A phenylalanine sits at the middle of the binding site on this target, a DinB-like domain-containing protein from Bacteroidota. Its helix also carries leucines, histidines and acidic residues, so a binder meets greasy and polar surface side by side.

The target sequence is: MDSTDRQSLFAQAFDTFKAFDNLTVSSSGAEQQAFPTTIWQILQHLLVWQTHQLAQLQGIAAAEGFDETRSWDMARVPSSEAALQAAVTQFQQQLVELQTWASGAKGDAQQVLTQGVILQDVALHLSFHLGEVVLMRRLQGSYPLPTHMREFLQA

The starting design, a minibinder of 69 residues, is: SEEVEKRKKSVLEMLDWAAENDKSLDLKRGFKQNREYFVKYSDNPELLDQLEMIMKKAVKLIILQKLSQ

The predicted pose of the binder on its target:
């Protein structure tokens, strides 16, 4: 996958970069009918996955194997407003790092191919879960409907 | 309308396809668990647009993963 292809992956995956903006302890922990998880659990799940995926991009192997099931073994609500905002900030920092990897390849041809595979996995995983979060928030009334998105995204 | 019903069926077909074709057990579970939710909320035109976006991206990315082998 070349550099141009990598950049387009995240342009399609990151249409809604503000999915976690203006969250509160209440809205992040609110249960939704038919959803088995809270927004907080999805946020924590993304942090766990993306920490691992960034380590893979950096060429750093984890001390132990990545356990997809345990990435959901989280409290249903954040412990405090401060804990919530720290997690949102961490997610935003991870997003910047992932976008940087998507905009430019590092290393030899094999390393570039490996990076592409990792970034494809990131794009799929992130795109679906952000979609879930936005949908959950629209059902709560805590996120703009599609017809109001232009103003929200520009603010 | 007939166009709306076609779009709703397309979204559910993409969801079912993704549940069978994605390599991640975590996402396969997510696709299956979300099916009832997608059926319920696809009656809302503004949410149908969102559901289409989610699934078109997911299908495209799963196909890219399969081709990059």
């Amino acid at each position: 996958m070349d550099s141009t292809d990598r950049q387009s992956l995240f342009a399609q995956a990151f249409d809604t970069f503000k999915a976690f903006d203006n969250l509160t302890v209440s809205s992040s922990g609110a249960e939704q009918q038919a959803f088995p998880t809270t927004i907080w659990q999805i946020l924590q799940h993304l942090l766990v996955w993306q920490t691992h995926q960034l380590a893979q991009l950096q060429g750093i192997a984890a001390a132990e194997g990545f356990d997809e099931t345990r990435s959901w073994d989280m409290a249903r609500v954040p412990s405090s407003e401060a804990a919530l905002q720290a997690a949102v900030t961490q997610f935003q920092q991870q997003l910047v790092e992932l976008q940087t990897w998507a905009s430019g390849a590092k290393g030899d041809a094999q390393q570039v191919l490996t990076q592409g595979v990792i970034l494809q996995d990131v794009a799929l995983h992130l795109s679906f879960h952000l979609g879930e979060v936005v949908l959950m928030r629209r059902l709560q009334g805590s996120y703009p409907l599609p017809t109001h998105m232009r103003e929200f995204l520009q603010a | 309308s007939e166009e709306v019903e076609k779009r709703k069926k397309s979204v559910l077909e993409m969801l079912d396809w993704a549940a069978e074709n994605d390599k991640s057990l975590d996402l396969k579970r997510g696709f299956k668990q979300n099916r009832e939710y997608f059926v319920k909320y696809s009656d809302n035109p503004e949410l149908l647009d969102q559901l289409e976006m989610i699934m078109k991206k997911a299908v495209k990315l799963i196909i890219l993963q399969k081709l990059s082998q």

That phenylalanine is target F128, and the binder's second and third helices meet it with L27, F31 and I54. Each round makes one change to the parent sequence, meaning the best design so far. All structures and outcomes here are computed predictions, with nothing measured at the bench.

## Round 1: K23I

What happens when binder K23, in a loop, becomes isoleucine?

With K23I the modelled interface deteriorates sharply. The lysine forms a salt bridge with target D121, which an uncharged side chain cannot do. Losing that pairing is a plausible cause, but the variant cannot be placed reliably on the target, so its contacts are unknown. K23 stays.

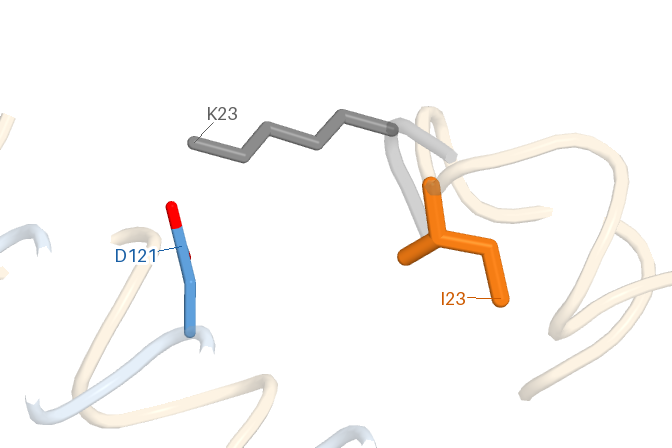
K23I is shown beside target D121, with the old side chain in gray, the new one in orange and the target in blue. Throughout, dashed lines are the polar contacts of just the one model drawn; the text follows the consensus of the predictions, so the two can differ.

## Round 2: N34I

How does isoleucine fare in place of N34, in the binder's second helix?

N34I makes the modelled interface deteriorate badly and is dropped. The asparagine hydrogen bonds to target E132, whereas the variant has no dependable bound arrangement. Isoleucine would probably leave that acid facing hydrocarbon, without a partner.

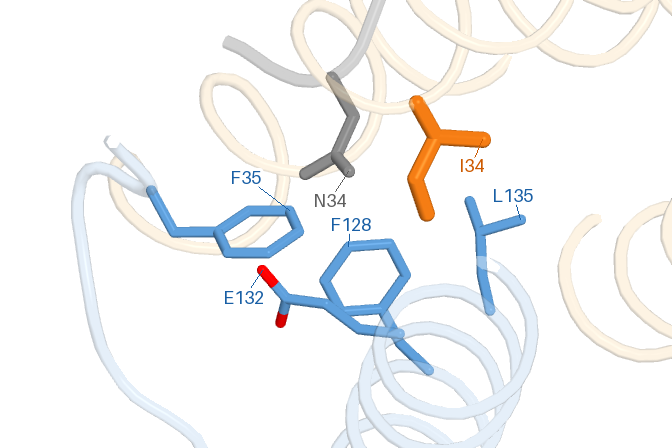
N34I is shown with target F35, F128, E132 and L135.

## Round 3: L25F

What does an aromatic ring do at binder position 25, in the second helix?

The modelled interface deteriorates greatly with L25F, so leucine remains. L25 only grazes target E68, and phenylalanine merely brushes E68 and T69. Next door, binder D26 loses its backbone hydrogen bond to target E68, suggesting that the ring disturbs its neighbour while gaining little itself.

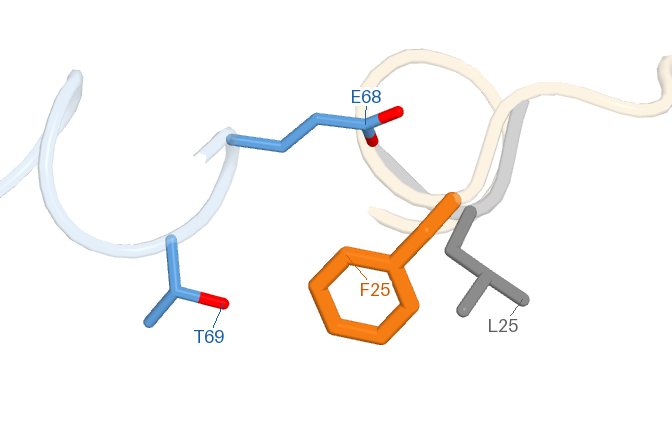
L25F appears next to target E68 and T69.

## Round 4: K60A

What follows from trimming K60, in the binder's third helix, to alanine?

K60A brings a large deterioration in the modelled interface and is discarded. Lysine lies against target Q12 and hydrogen bonds to it. Alanine has neither the reach nor the polar tip, which may explain the result, although there is no trustworthy complex to inspect.

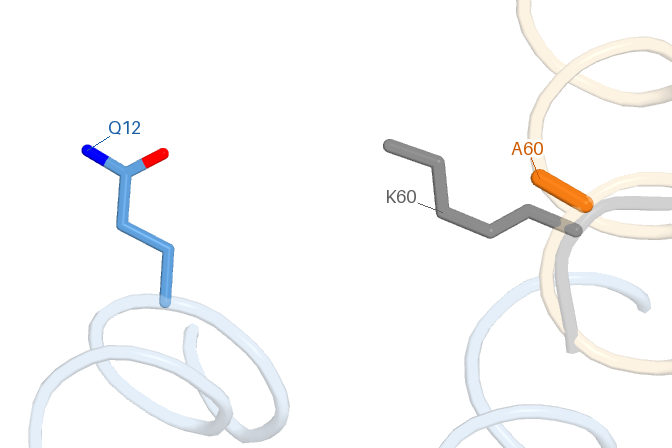
K60A is drawn with target Q12.

## Round 5: E46I

What if E46, in the binder's third helix, becomes isoleucine?

The modelled interface improves, and E46I enters the parent sequence. Glutamate rests against target L145 without forming a salt bridge, while isoleucine rests against target P146. Both partners are nonpolar, so a hydrocarbon side chain probably suits this patch better than a charge does.

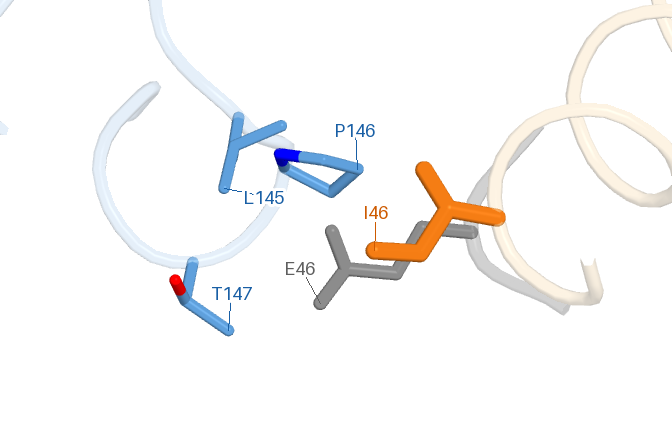
E46I is shown alongside target L145, P146 and T147.

## Round 6: L27I

Does it matter if binder L27, in the second helix, becomes its isomer isoleucine?

Under L27I the modelled interface deteriorates severely, and leucine is retained. L27 nestles among target L124, H125 and F128, but the variant finds no convincing position on the target. Isoleucine branches closer to the backbone, so the site seems to select for shape as well as greasiness.

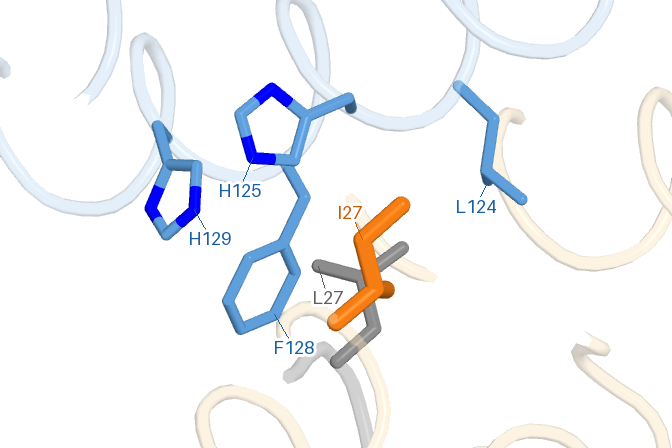
L27I appears among target L124, H125, F128 and H129.

## Round 7: D22T

How does threonine compare with aspartate at binder loop position 22?

D22T improves the modelled interface and is carried forward with E46I. Either residue only skims target L124, though farther away binder Y37 gains contact with target P36. The local contacts do not explain the improvement.

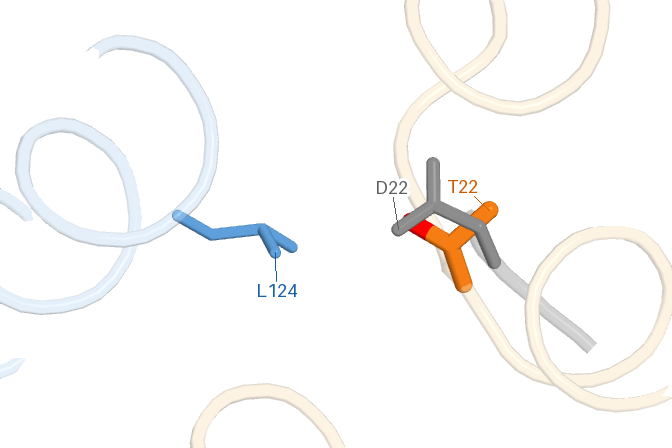
D22T is drawn beside target L124.

## Round 8: Y41F

What is the effect of turning Y41, in the binder's second helix, into phenylalanine?

Y41F leaves the modelled interface about level, and the parent sequence keeps tyrosine. Y41 leans on target F35 and L139; phenylalanine does likewise and also reaches target A34. The hydroxyl appears to contribute little.

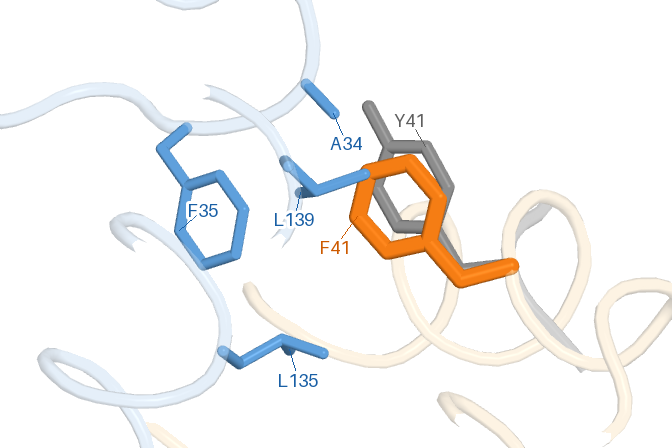
Y41F is shown with target A34, F35, L135 and L139.

## Round 9: Q50F

What comes of replacing Q50, in the binder's third helix, with phenylalanine?

The modelled interface deteriorates steeply, so Q50F is set aside. Glutamine lies along target V134 and L135 while hydrogen bonding to target R138 and the backbone of G131. Phenylalanine keeps only the V134 contact. Elsewhere, binder K57 gains a hydrogen bond to the backbone of target Q12, and binder Y37 loses target P36. Despite its greasy neighbours, position 50 seems to need a slim side chain with a polar end.

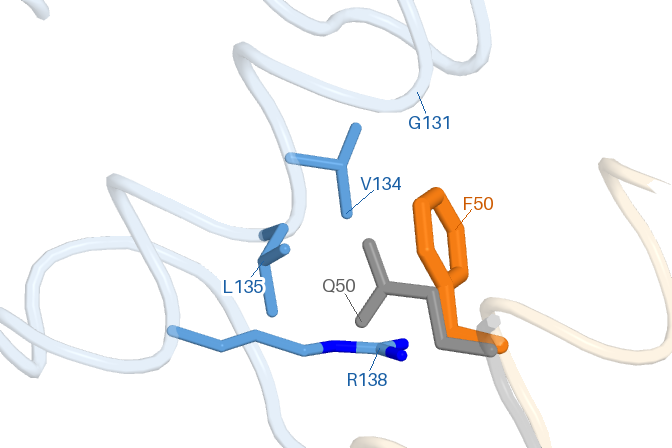
Q50F appears with target G131, V134, L135 and R138.

## Round 10: L27F

Back at binder L27, how does the larger phenylalanine do?

L27F causes the modelled interface to deteriorate heavily and is not kept. The ring touches target L124, H125 and F128, just as leucine does, but binder D26 loses its hydrogen bond to target H125. Taken with L27I, this suggests that leucine's particular shape fills the space while leaving the adjacent polar contacts undisturbed.

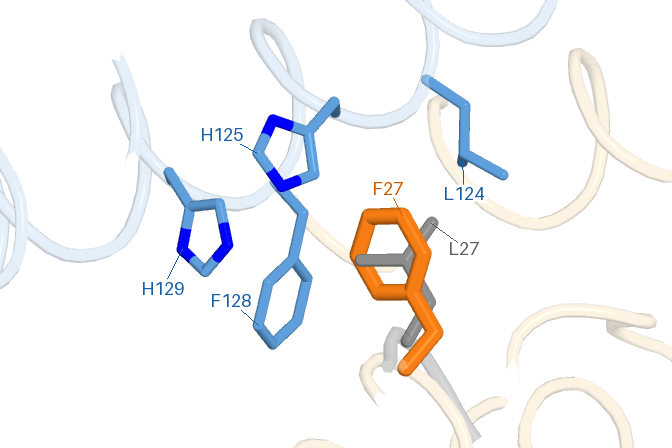
L27F is drawn among target L124, H125, F128 and H129.

## Round 11: D26Y

What happens if D26, in the binder's second helix, becomes tyrosine?

A large deterioration of the modelled interface follows D26Y, and aspartate stays. In the parent sequence, D26 hydrogen bonds to target H45, W72 and H125, sits against W49 and makes a backbone hydrogen bond to E68. The variant has no reliable placement. A compact carboxylate can accept hydrogen bonds from several ring NH groups at once, an arrangement that bulky tyrosine is unlikely to reproduce.

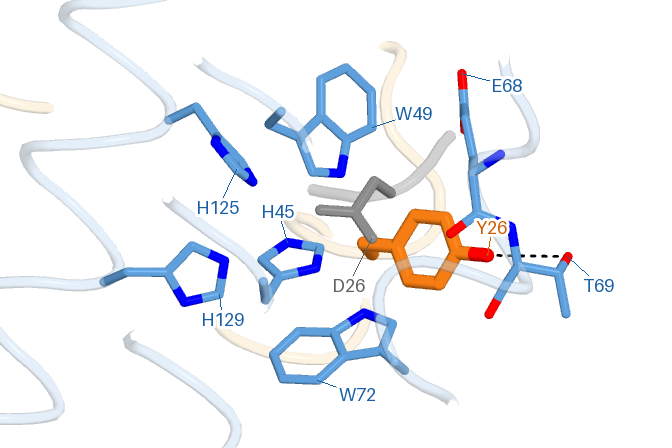
D26Y is shown with target H45, W49, E68, W72 and H125, among others.

## Round 12: L47V

What results from shortening L47, in the binder's third helix, to valine?

With L47V the modelled interface improves, and the change joins D22T and E46I in the parent sequence. Leucine touches target L135 and L139, while valine keeps only L139.

Other contacts rearrange. Binder N34 gains target F35, binder Y37 trades target P36 for Q33, binder I46 trades target P146 for R138, and binder Y41 leaves target L139. The smaller side chain may let the binder settle differently, with the benefit arising at other positions.

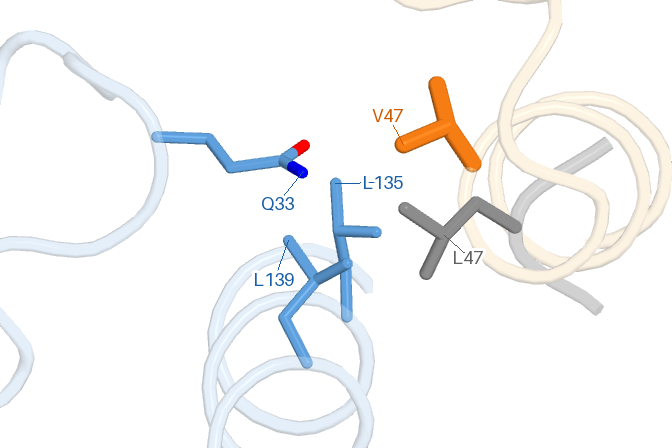
L47V is shown near target Q33, L135 and L139, with the old binder overlaid on the new pose.

## Round 13: Q65S

How does serine do in place of Q65, in the binder's third helix?

The modelled interface holds steady under Q65S, which is not adopted. Glutamine rests on target Q120 and hydrogen bonds to D121, whereas serine hydrogen bonds to Q120. One polar contact seems to stand in for the other.

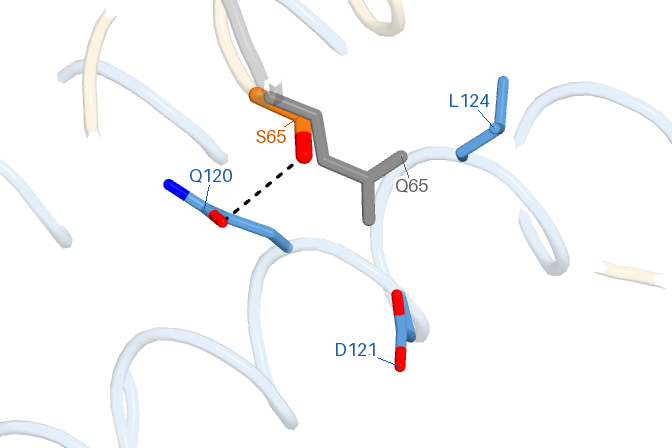
Q65S appears beside target Q120, D121 and L124.

## Round 14: G30S

What if G30, in the binder's second helix, acquires a serine side chain?

G30S makes no appreciable difference to the modelled interface, so glycine remains. Glycine scarcely reaches target F128, while serine sits against it. There appears to be room for a small side chain, but the added contact brings no predicted gain.

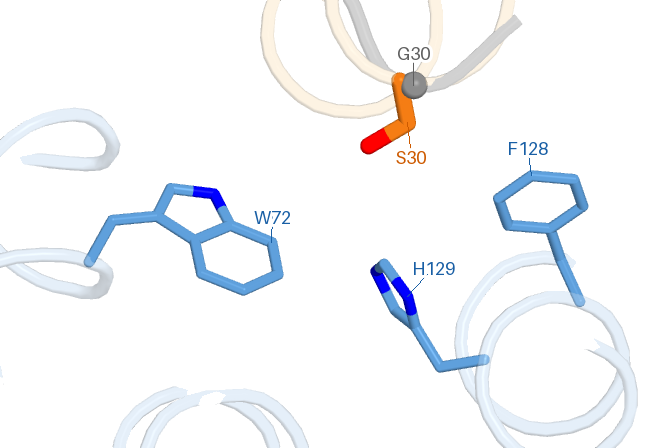
G30S is drawn with target W72, F128 and H129.

## Round 15: Y41N

What follows when binder Y41 becomes asparagine?

After Y41N the modelled interface is essentially unchanged, and the parent sequence stands. Tyrosine now lies against target Q33. Asparagine makes no lasting contact with the target, and binder Y37 also loses its contact with that glutamine. Together with Y41F, this suggests that neither the hydroxyl nor the ring bears much load.

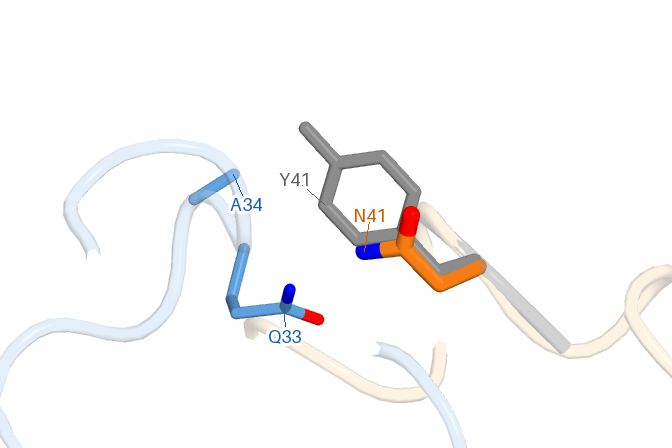
Y41N is shown next to target Q33 and A34.

## Round 16: N44Q

What does lengthening binder loop residue N44 to glutamine do?

N44Q leaves the modelled interface much as it is and is not carried forward. Both amides make only glancing contact with target Q33 and L139, so the extra reach seems to find nothing useful.

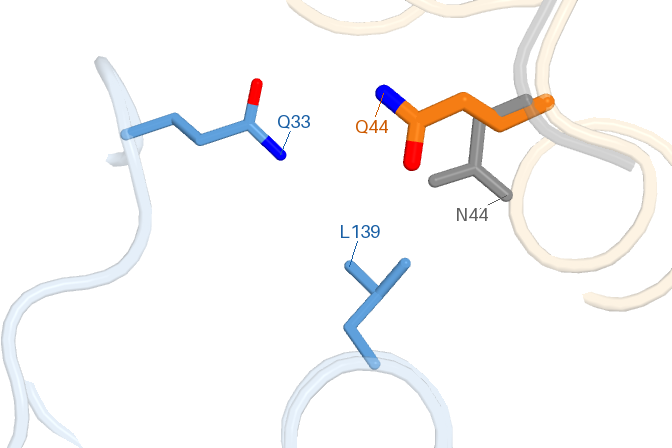
N44Q appears with target Q33 and L139.

## What this target wants

The best design overall carries D22T, E46I and L47V, and its modelled interface is greatly improved over the start and predicted with confidence.

Its sequence is: SEEVEKRKKSVLEMLDWAAENTKSLDLKRGFKQNREYFVKYSDNPIVLDQLEMIMKKAVKLIILQKLSQ

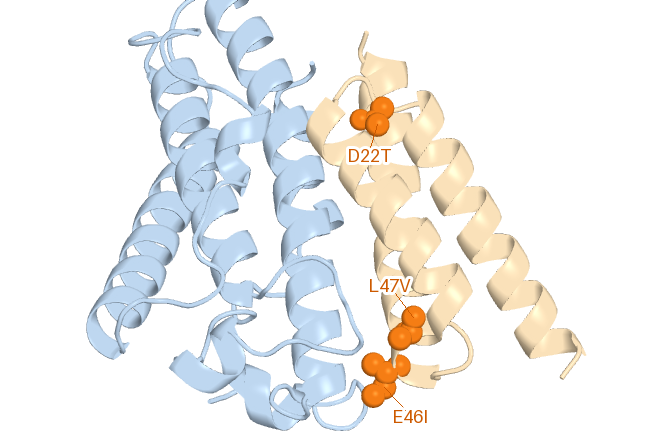
The whole final complex is shown with the target in pale blue, the binder in pale orange and the side chains that differ from the start as orange spheres.

The predictions favor a hydrophobic centre, with binder L27, F31 and I54 against target F128, and binder L61 and I62 against target L124. Of these only position 27 is varied, and there leucine is strongly preferred to isoleucine or phenylalanine.

Around that centre they favor well-matched polar side chains: aspartate at binder position 26 for target H45, W72 and H125, asparagine at 34 for target E132, and glutamine at 50 for target R138. Lysines are favored at binder positions 23 and 60, which meet target D121 and Q12 respectively in the starting design.

Near target L139, the predictions prefer nonpolar isoleucine at binder position 46 and compact valine at 47. Threonine is preferred at 22, for reasons the contacts leave unclear, and positions 30, 41, 44 and 65 tolerate the changes tried. The changes predicted to weaken binding, and so the ones to avoid, are reshaping binder L27, putting a phenyl ring at 25, and trading the polar side chains at 23, 26, 34, 50 or 60 for nonpolar or aromatic ones.